The target was anaphase-promoting complex subunit 10.

Target sequence: MSIKVSGTQNNNIFKDEKEGKLREVGNQAAWSLSSCKPGFGVEQLRDDAYDTYWQSDGPQPHLANIQFRRKTTIYDICFFANYKADESYTPNKISIRVGSHFNDLIEVELLEMTEPVGWISVPLKDSNDKPIRTFMIQVAILSNHQNGRDTHVRRIKVRSPTHTTDLSTSRVQTYSSPELQMYSVLR

Starting binder sequence: SEDEQLKNQLKFLQKIKELIEEGFEDLIELAKEDGDSEEFEELKEDLKENIKQYEIMAKEYEERVRKHQ

Computed backbone of the complex, before any changes:
């Protein structure tokens, strides 16, 4: 099964975050990239500026690995794309895999993009049409427009429903004394 | 370059190690209140999965380093 998008996208993804229905959880994860040029890595992929990006520097597929400490409920993963700026560096096929570790990853969605501009939301659902629960998400950039070798990925967001029963986010935070809570924020 | 890719792999291993260390800290805190709780057992199982991931990544890193030389 694949999700196909084309051209300019609706940037309405922020509505559910503003309404408190979804929260971005990528900061709870450890991120790695299979390759990057110096200065074009995880920090540029995750910052709030749309003019920065992860730029790969290695063989395809280009991988972003997102490892959570706890099994986490995931509603969707979002990508910001700008074909007009990135041209042949723009991804056109992205495989999204989930699992507990590298040896049990399963592709849950394939995203195909044609000249995309804007935010793209990819819901991640199990066979019961429920948000998945996973330790790890792997984003694999399989190919780019115009057969480009290296990729530009400008943003990835990972979002959870706000009112989940994930133990890692509710219990550990509320257990801490004020000093431990401050320690958690400083991490 | 392959050297940069190896550095990135090592950096990720170090981050997973930090997640494991945080998991042990959390497990110790939960044990002070109720070491037999469902929450304690779930954290323990999640920690085991992260340790397994670390072991897989460490083995792959060591193999890649050996082949690079």
């Amino acid at each position: 099964m694949s999700i196909k998008v084309s051209g300019t996208q609706n940037n309405n993804i922020f509505k559910d975050e503003k309404e408190g229905k979804l929260r971005e959880v990528g900061n709870q994860a450890a991120w790695s990239l299979s390759s990057c040029k110096p200065g074009f890595g995880v920090e540029q992929l995750r910052d709030d500026a749309y003019d920065t990006y992860w730029q790969s520097d290695g063989p395809q597929p280009h991988l972003a690995n997102i490892q959570f400490r706890r099994k986490t409920t995931i509603y969707d993963i979002c990508f910001f794309a700008n074909y007009k700026a990135d041209e042949s560096y723009t991804p056109n096929k992205i495989s999204i895999r989930v699992g507990s570790h590298f040896n049990d990853l399963i592709e849950v969605e394939l995203l195909e993009m044609t000249e995309p501009v804007g935010w793209i939301s990819v819901p991640l659902k199990d066979s019961n049409d429920k948000p998945i629960r996973t330790f790890m998400i792997q984003v694999a950039i399989l190919s780019n427009h115009q057969n480009g070798r290296d990729t530009h990925v400008r943003r990835i967001k990972v979002r959870s429903p706000t009112h989940t029963t994930d133990l890692s986010t509710s219990r550990v935070q509320t257990y801490s004394s004020p000093e431990l809570q401050m320690y958690s924020v400083l991490r | 370059s392959e050297d940069e890719q190896l550095k990135n792999q090592l950096k990720f291993l170090q981050k997973i190690k930090e997640l494991i260390e945080e998991g042990f800290e959390d497990l110790i805190e939960l044990a002070k209140e109720d070491g037999d709780s469902e929450e304690f057992e779930e954290l323990k199982e999640d920690l085991k999965e992260n340790i397994k991931q670390y072991e897989i990544m460490a083995k792959e890193y060591e193999e890649r380093v050996r082949k690079h030389q």

Nothing here was measured at the bench: all structures and outcomes came from computational prediction.

## Round 1: F12P

When F12P was introduced into the starting binder, our first template, predicted binding declined. F12, in helix 1, had rested against the target's A30, W31, S32, N65 and Q67, and the proline variant could not be placed with confidence. Proline removes the aromatic ring and lacks the backbone NH that a helix needs, so the mutation probably cost both packing surface and helical regularity.

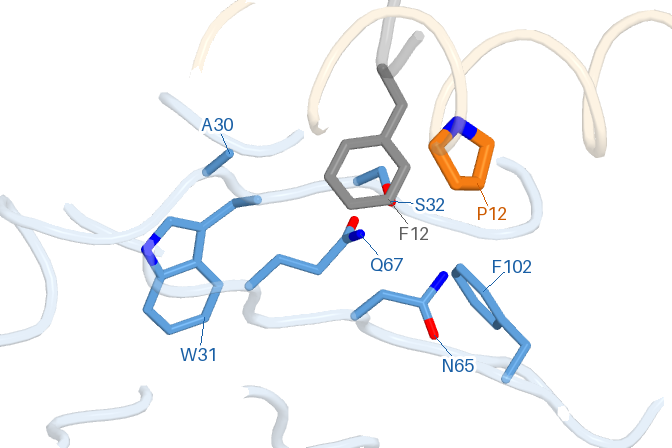
F12P near target A30, W31, S32, N65 and Q67, with the old side chain in gray, the new one in orange and target residues in blue. In every panel, a dashed line is a polar contact in that particular model; the text counts only contacts that most of the models share.

## Round 2: E39L and M57I

The helix 2 pair E39L and M57I came out worse than the template in the prediction. E39 had touched the target's L167 and formed a salt bridge with its R171, while M57 lay against target F102. No reliable pose emerged for the variant. Leucine cannot make that salt bridge, and branched isoleucine may follow an aromatic ring less well than flexible methionine, but either mutation could have been responsible.

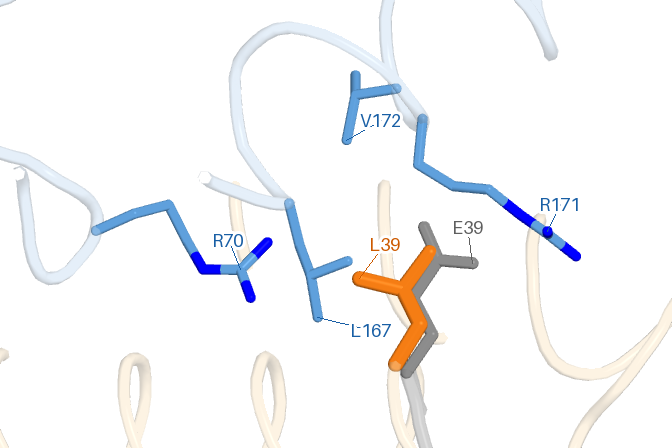
E39L near target R70, L167, R171 and V172, with the variant laid onto the template's pose.

## Round 3: E25I and I56E

The variant carrying E25I and I56E was expected to bind far more weakly than the template. E25, in helix 1, had no consistent contact with the target, whereas I56, in helix 2, packed against the target's H101 and N103. The variant's position was uncertain. I suspected the charge replacing a hydrophobic contact at 56, though trading a helix-friendly glutamate for isoleucine at 25 may also have hurt.

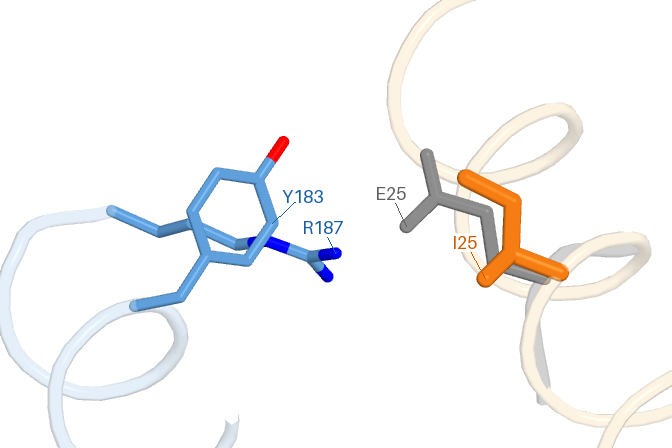
E25I with target Y183 and R187, the variant superposed on the template's pose.

## Round 4: N8Q and K15D

With N8Q and K15D in helix 1, modelled binding fell. N8 had only grazed the target's L33, S35 and C36, and K15 had leaned on target A30. No convincing arrangement was found for the variant. Aspartate reverses lysine's charge and lacks its long aliphatic stem, which could have cost the A30 contact, although the longer amide at position 8 was not tested separately.

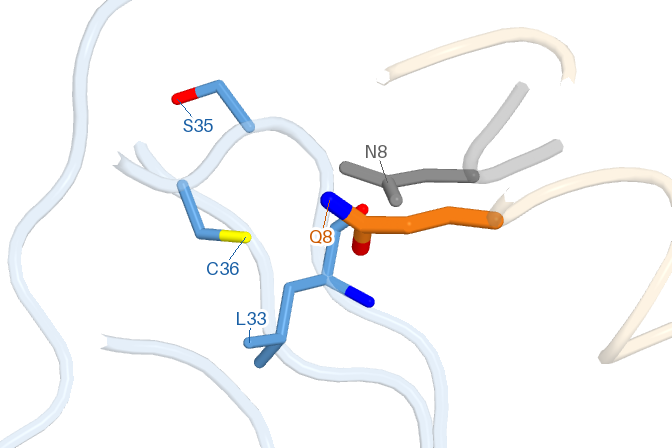
N8Q beside target L33, S35 and C36.

## Round 5: I56V

On its own, I56V was computed to be worse than the template. Valine is hydrophobic and branched like isoleucine but one carbon smaller, and the variant had no dependable pose. The likeliest reading was that the binder needed isoleucine's reach to cover the target's H101 and N103. Together with round 3, this suggested that both size and nonpolar character mattered here.

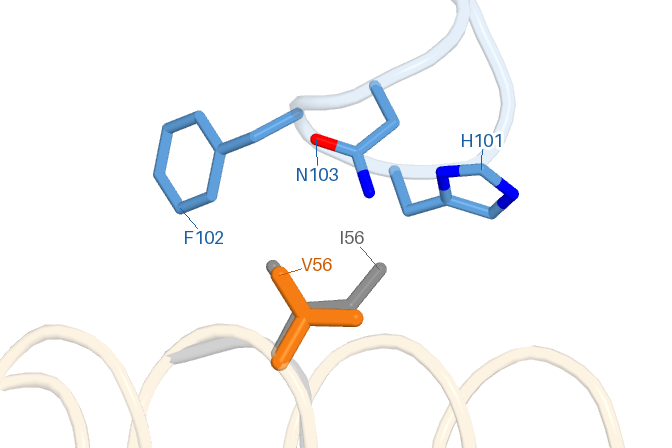
I56V near target H101, F102 and N103, with the variant laid onto the template's pose.

## Round 6: N50D

The N50D variant was predicted to bind much more weakly than the template. N50, in helix 2, had hydrogen-bonded to the target's Q67 and to the backbone of its R69, and the variant could not be positioned reliably. Aspartate has nearly the same shape but cannot donate a hydrogen bond. It probably left a poorly satisfied charge where the neutral amide had fitted.

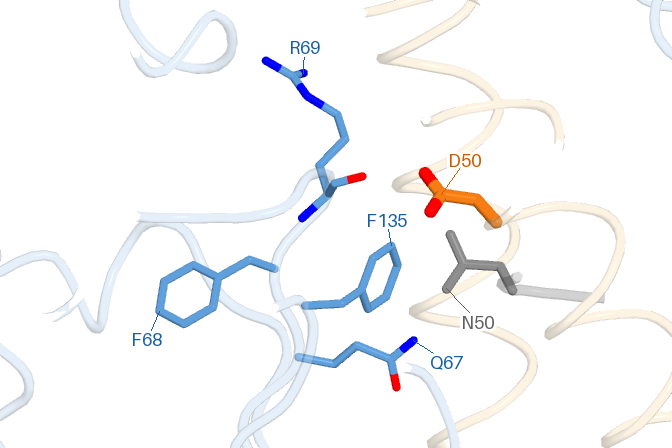
N50D among target Q67, F68, R69 and F135.

## Round 7: E42F and D46E

When E42F and D46E went into helix 2 together, predicted binding dropped sharply. E42 had just brushed the target's R70 and L167, while D46 packed against target R70 and F135 and formed a salt bridge with that arginine. The variant's placement was unresolved. The longer acid may have spoiled the salt bridge geometry, or the new ring a turn away may have crowded the site.

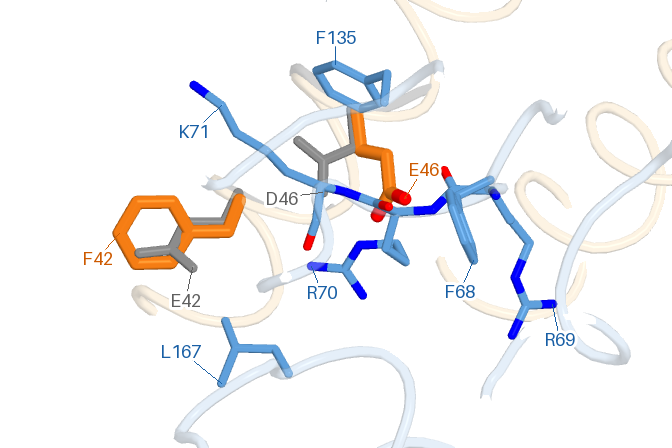
D46E and E42F near target R70, K71, F135 and L167, with the variant superposed on the template's pose.

## Round 8: L43F

L43F, also in helix 2, fared worse than the template in the calculation. The leucine had packed against the target's R70, and the phenylalanine variant gave no trustworthy pose. Aromatic rings often stack well on arginine, but this space may have been too tight for a larger, more rigid side chain.

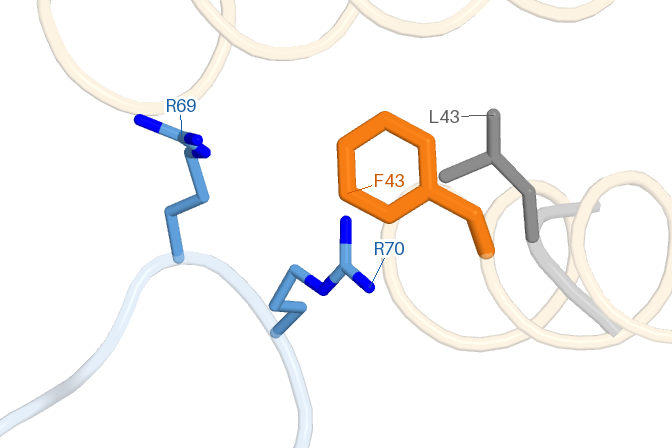
L43F next to target R69 and R70.

## Round 9: E49D

The E49D variant was expected to bind more weakly than the template. E49, in helix 2, had rested on the target's F135. Aspartate kept that contact and also touched target S100, but the binder shifted and its F12 left target N65. The contacts alone did not explain the decline. Possibly the shorter side chain offered the F135 ring less nonpolar surface and brought the charge closer to it.

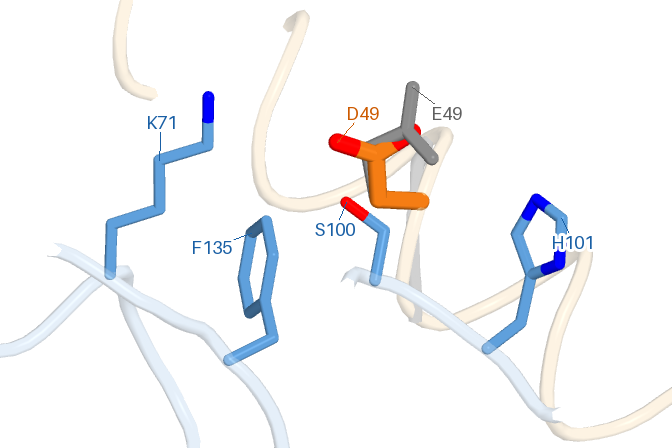
E49D near target K71, S100, H101 and F135.

## Round 10: L19F

When L19F was introduced into helix 1, predicted binding improved greatly. Leucine had reached only the target's R69, whereas phenylalanine spread across A30, Q67, F68 and R69. The ring seemed to fill a patch that leucine had left mostly uncovered, bridging neighboring target strands. The binder shifted, and its F12 lost target N65 while its N50 lost the hydrogen bond to target Q67, costs that the new packing apparently outweighed. The L19F variant became the template.

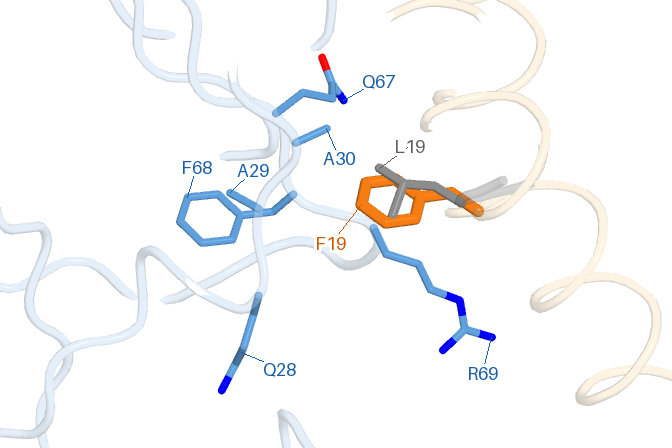
L19F against target A30, Q67, F68 and R69.

## Round 11: E4L and E49I

The pair E4L and E49I was computed to be better than the new template. E4, near the start of helix 1, had made no lasting target contact, but leucine packed against the target's C36 and P38. At position 49, isoleucine touched target S100 and F135, as glutamate had in this template. The pose moved, and binder F19 slipped off target Q67.

Both mutations put hydrocarbon against nonpolar target groups. Isoleucine beside F135 also fitted the idea that aspartate had been too polar there, but I could not divide the credit. Both were carried forward into the template.

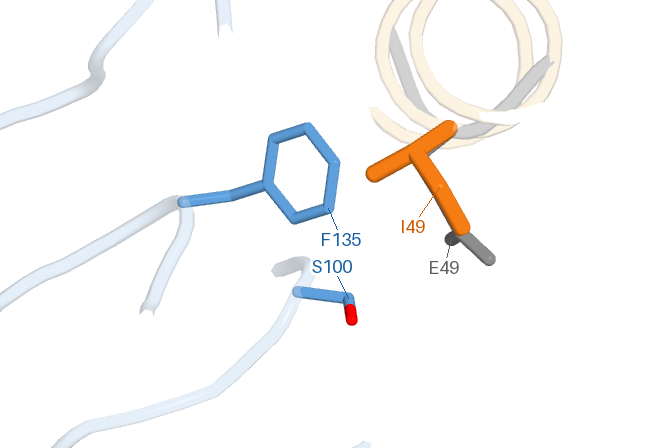
E49I beside target S100 and F135, with the old binder laid onto the new pose.

## Round 12: K15R and E29S

The variant with K15R and E29S in helix 1 was predicted to bind about as well as the template. Although the pose shifted, arginine lay on the target's A30 as lysine had, and neither residue at position 29 engaged the target consistently. Arginine retains the long stem and positive charge that aspartate lacked in round 4, which may explain why it was tolerated. Neither mutation was kept.

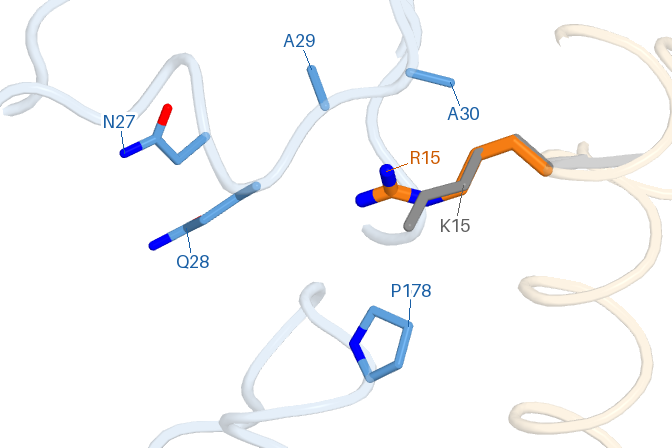
K15R near target Q28, A29 and A30, with the old binder superposed on the new pose.

## Round 13: N50S

With N50S in the template, modelled binding weakened. Asparagine had still been hydrogen-bonded to the backbone of the target's R69, which serine scarcely reached. Binder E22 traded its packing on target R69 for R171, binder F12 lost target F102, and binder D46 lost its hydrogen bond to the backbone of target K71. Serine was apparently too short and aspartate had the wrong chemistry, so this position seemed to need both the length and the amide of asparagine.

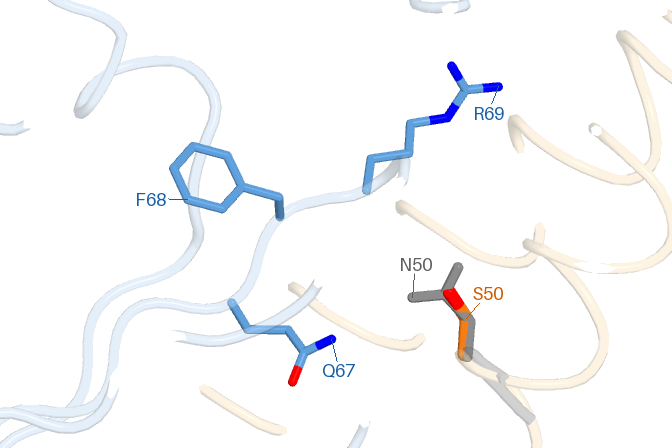
N50S near target Q67, F68 and R69.

## Round 14: Q5H

Q5H, in helix 1, came out equivalent to the template in the prediction. Glutamine had packed on the target's S35 and hydrogen-bonded to the backbone of its C36. Histidine instead lay against target S34 and bonded to that residue's backbone. One polar attachment to the loop had evidently replaced another of similar value, and the template kept Q5.

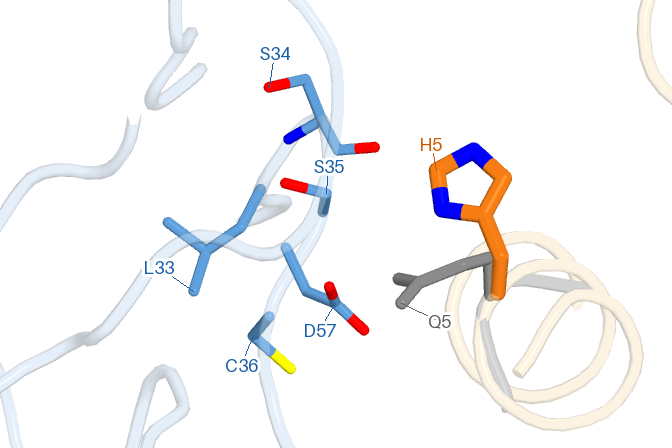
Q5H alongside target S34, S35 and C36.

## Round 15: D26E

The D26E variant was expected to bind on a par with the template. D26, in helix 1, had formed a salt bridge with the target's R69, and the longer glutamate reached both R69 and R70. The pose shifted, and binder N50 gained packing against target R69. The added contacts brought no clear benefit, perhaps because such charge pairs compete with water, and the mutation was not retained.

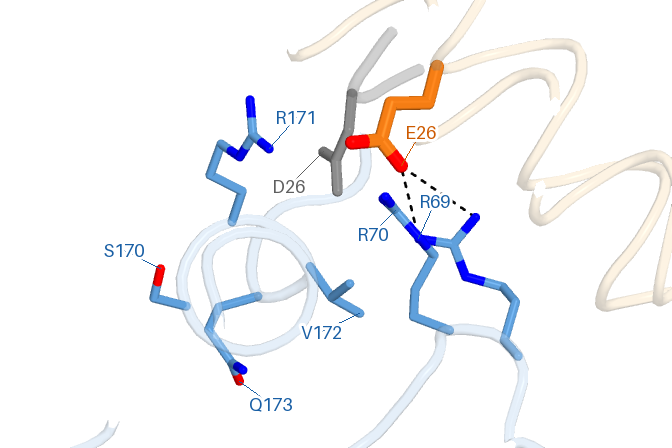
D26E near target R69, R70 and R171.

## What the target wanted

The best design was the template from round 11, carrying E4L, L19F and E49I. It had a confidently modelled interface and was predicted to bind far better than the starting binder.

Final binder sequence: SEDLQLKNQLKFLQKIKEFIEEGFEDLIELAKEDGDSEEFEELKEDLKINIKQYEIMAKEYEERVRKHQ

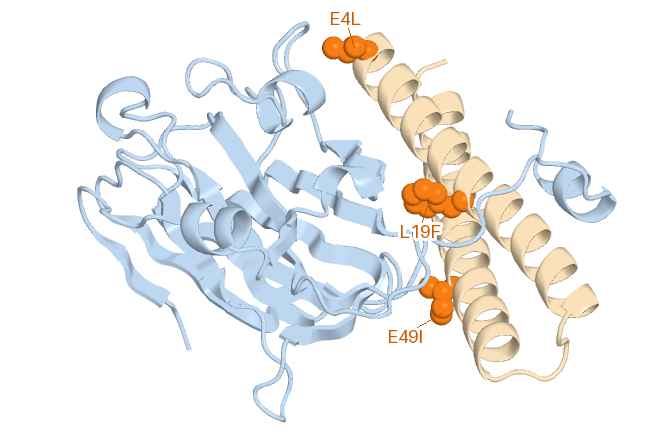
The final complex, with the target in pale blue, the binder in pale orange and the side chains that differ from the start as orange spheres.

On helix 1, the predictions favored aromatic rings at binder positions 12 and 19. F12 covered the target's A30 to S32, Q67 and F102, while F19, the clearest single gain, covered A29, A30, F68 and R69. Leucine at 4 against target C36 and P38 was favored jointly with isoleucine at 49 against target S100 and F135. Acids at binder positions 22 and 26 paired with target R69. Position 26 accepted either acid, position 5 glutamine or histidine, and position 15 lysine or arginine.

On helix 2, the predictions favored a close fit: leucine at 43 against target R70, asparagine at 50 for the backbone of target R69, and isoleucine at 56 against target H101 and N103. Binder D46 paired with target R70 and M57 lay on target F102, but both were changed only in double mutants. Binder Q53, bonded to target Q67 and the F102 backbone, was never varied.

The predictions argued against proline at binder position 12, phenylalanine at 43, aspartate at 49, aspartate or serine at 50, and valine at 56. Acids at 15 and 56, leucine at 39 and phenylalanine at 42 were also suspect, though each appeared only alongside another mutation. Overall, the models favored more nonpolar coverage where the target had room for it, with the existing close polar contacts preserved.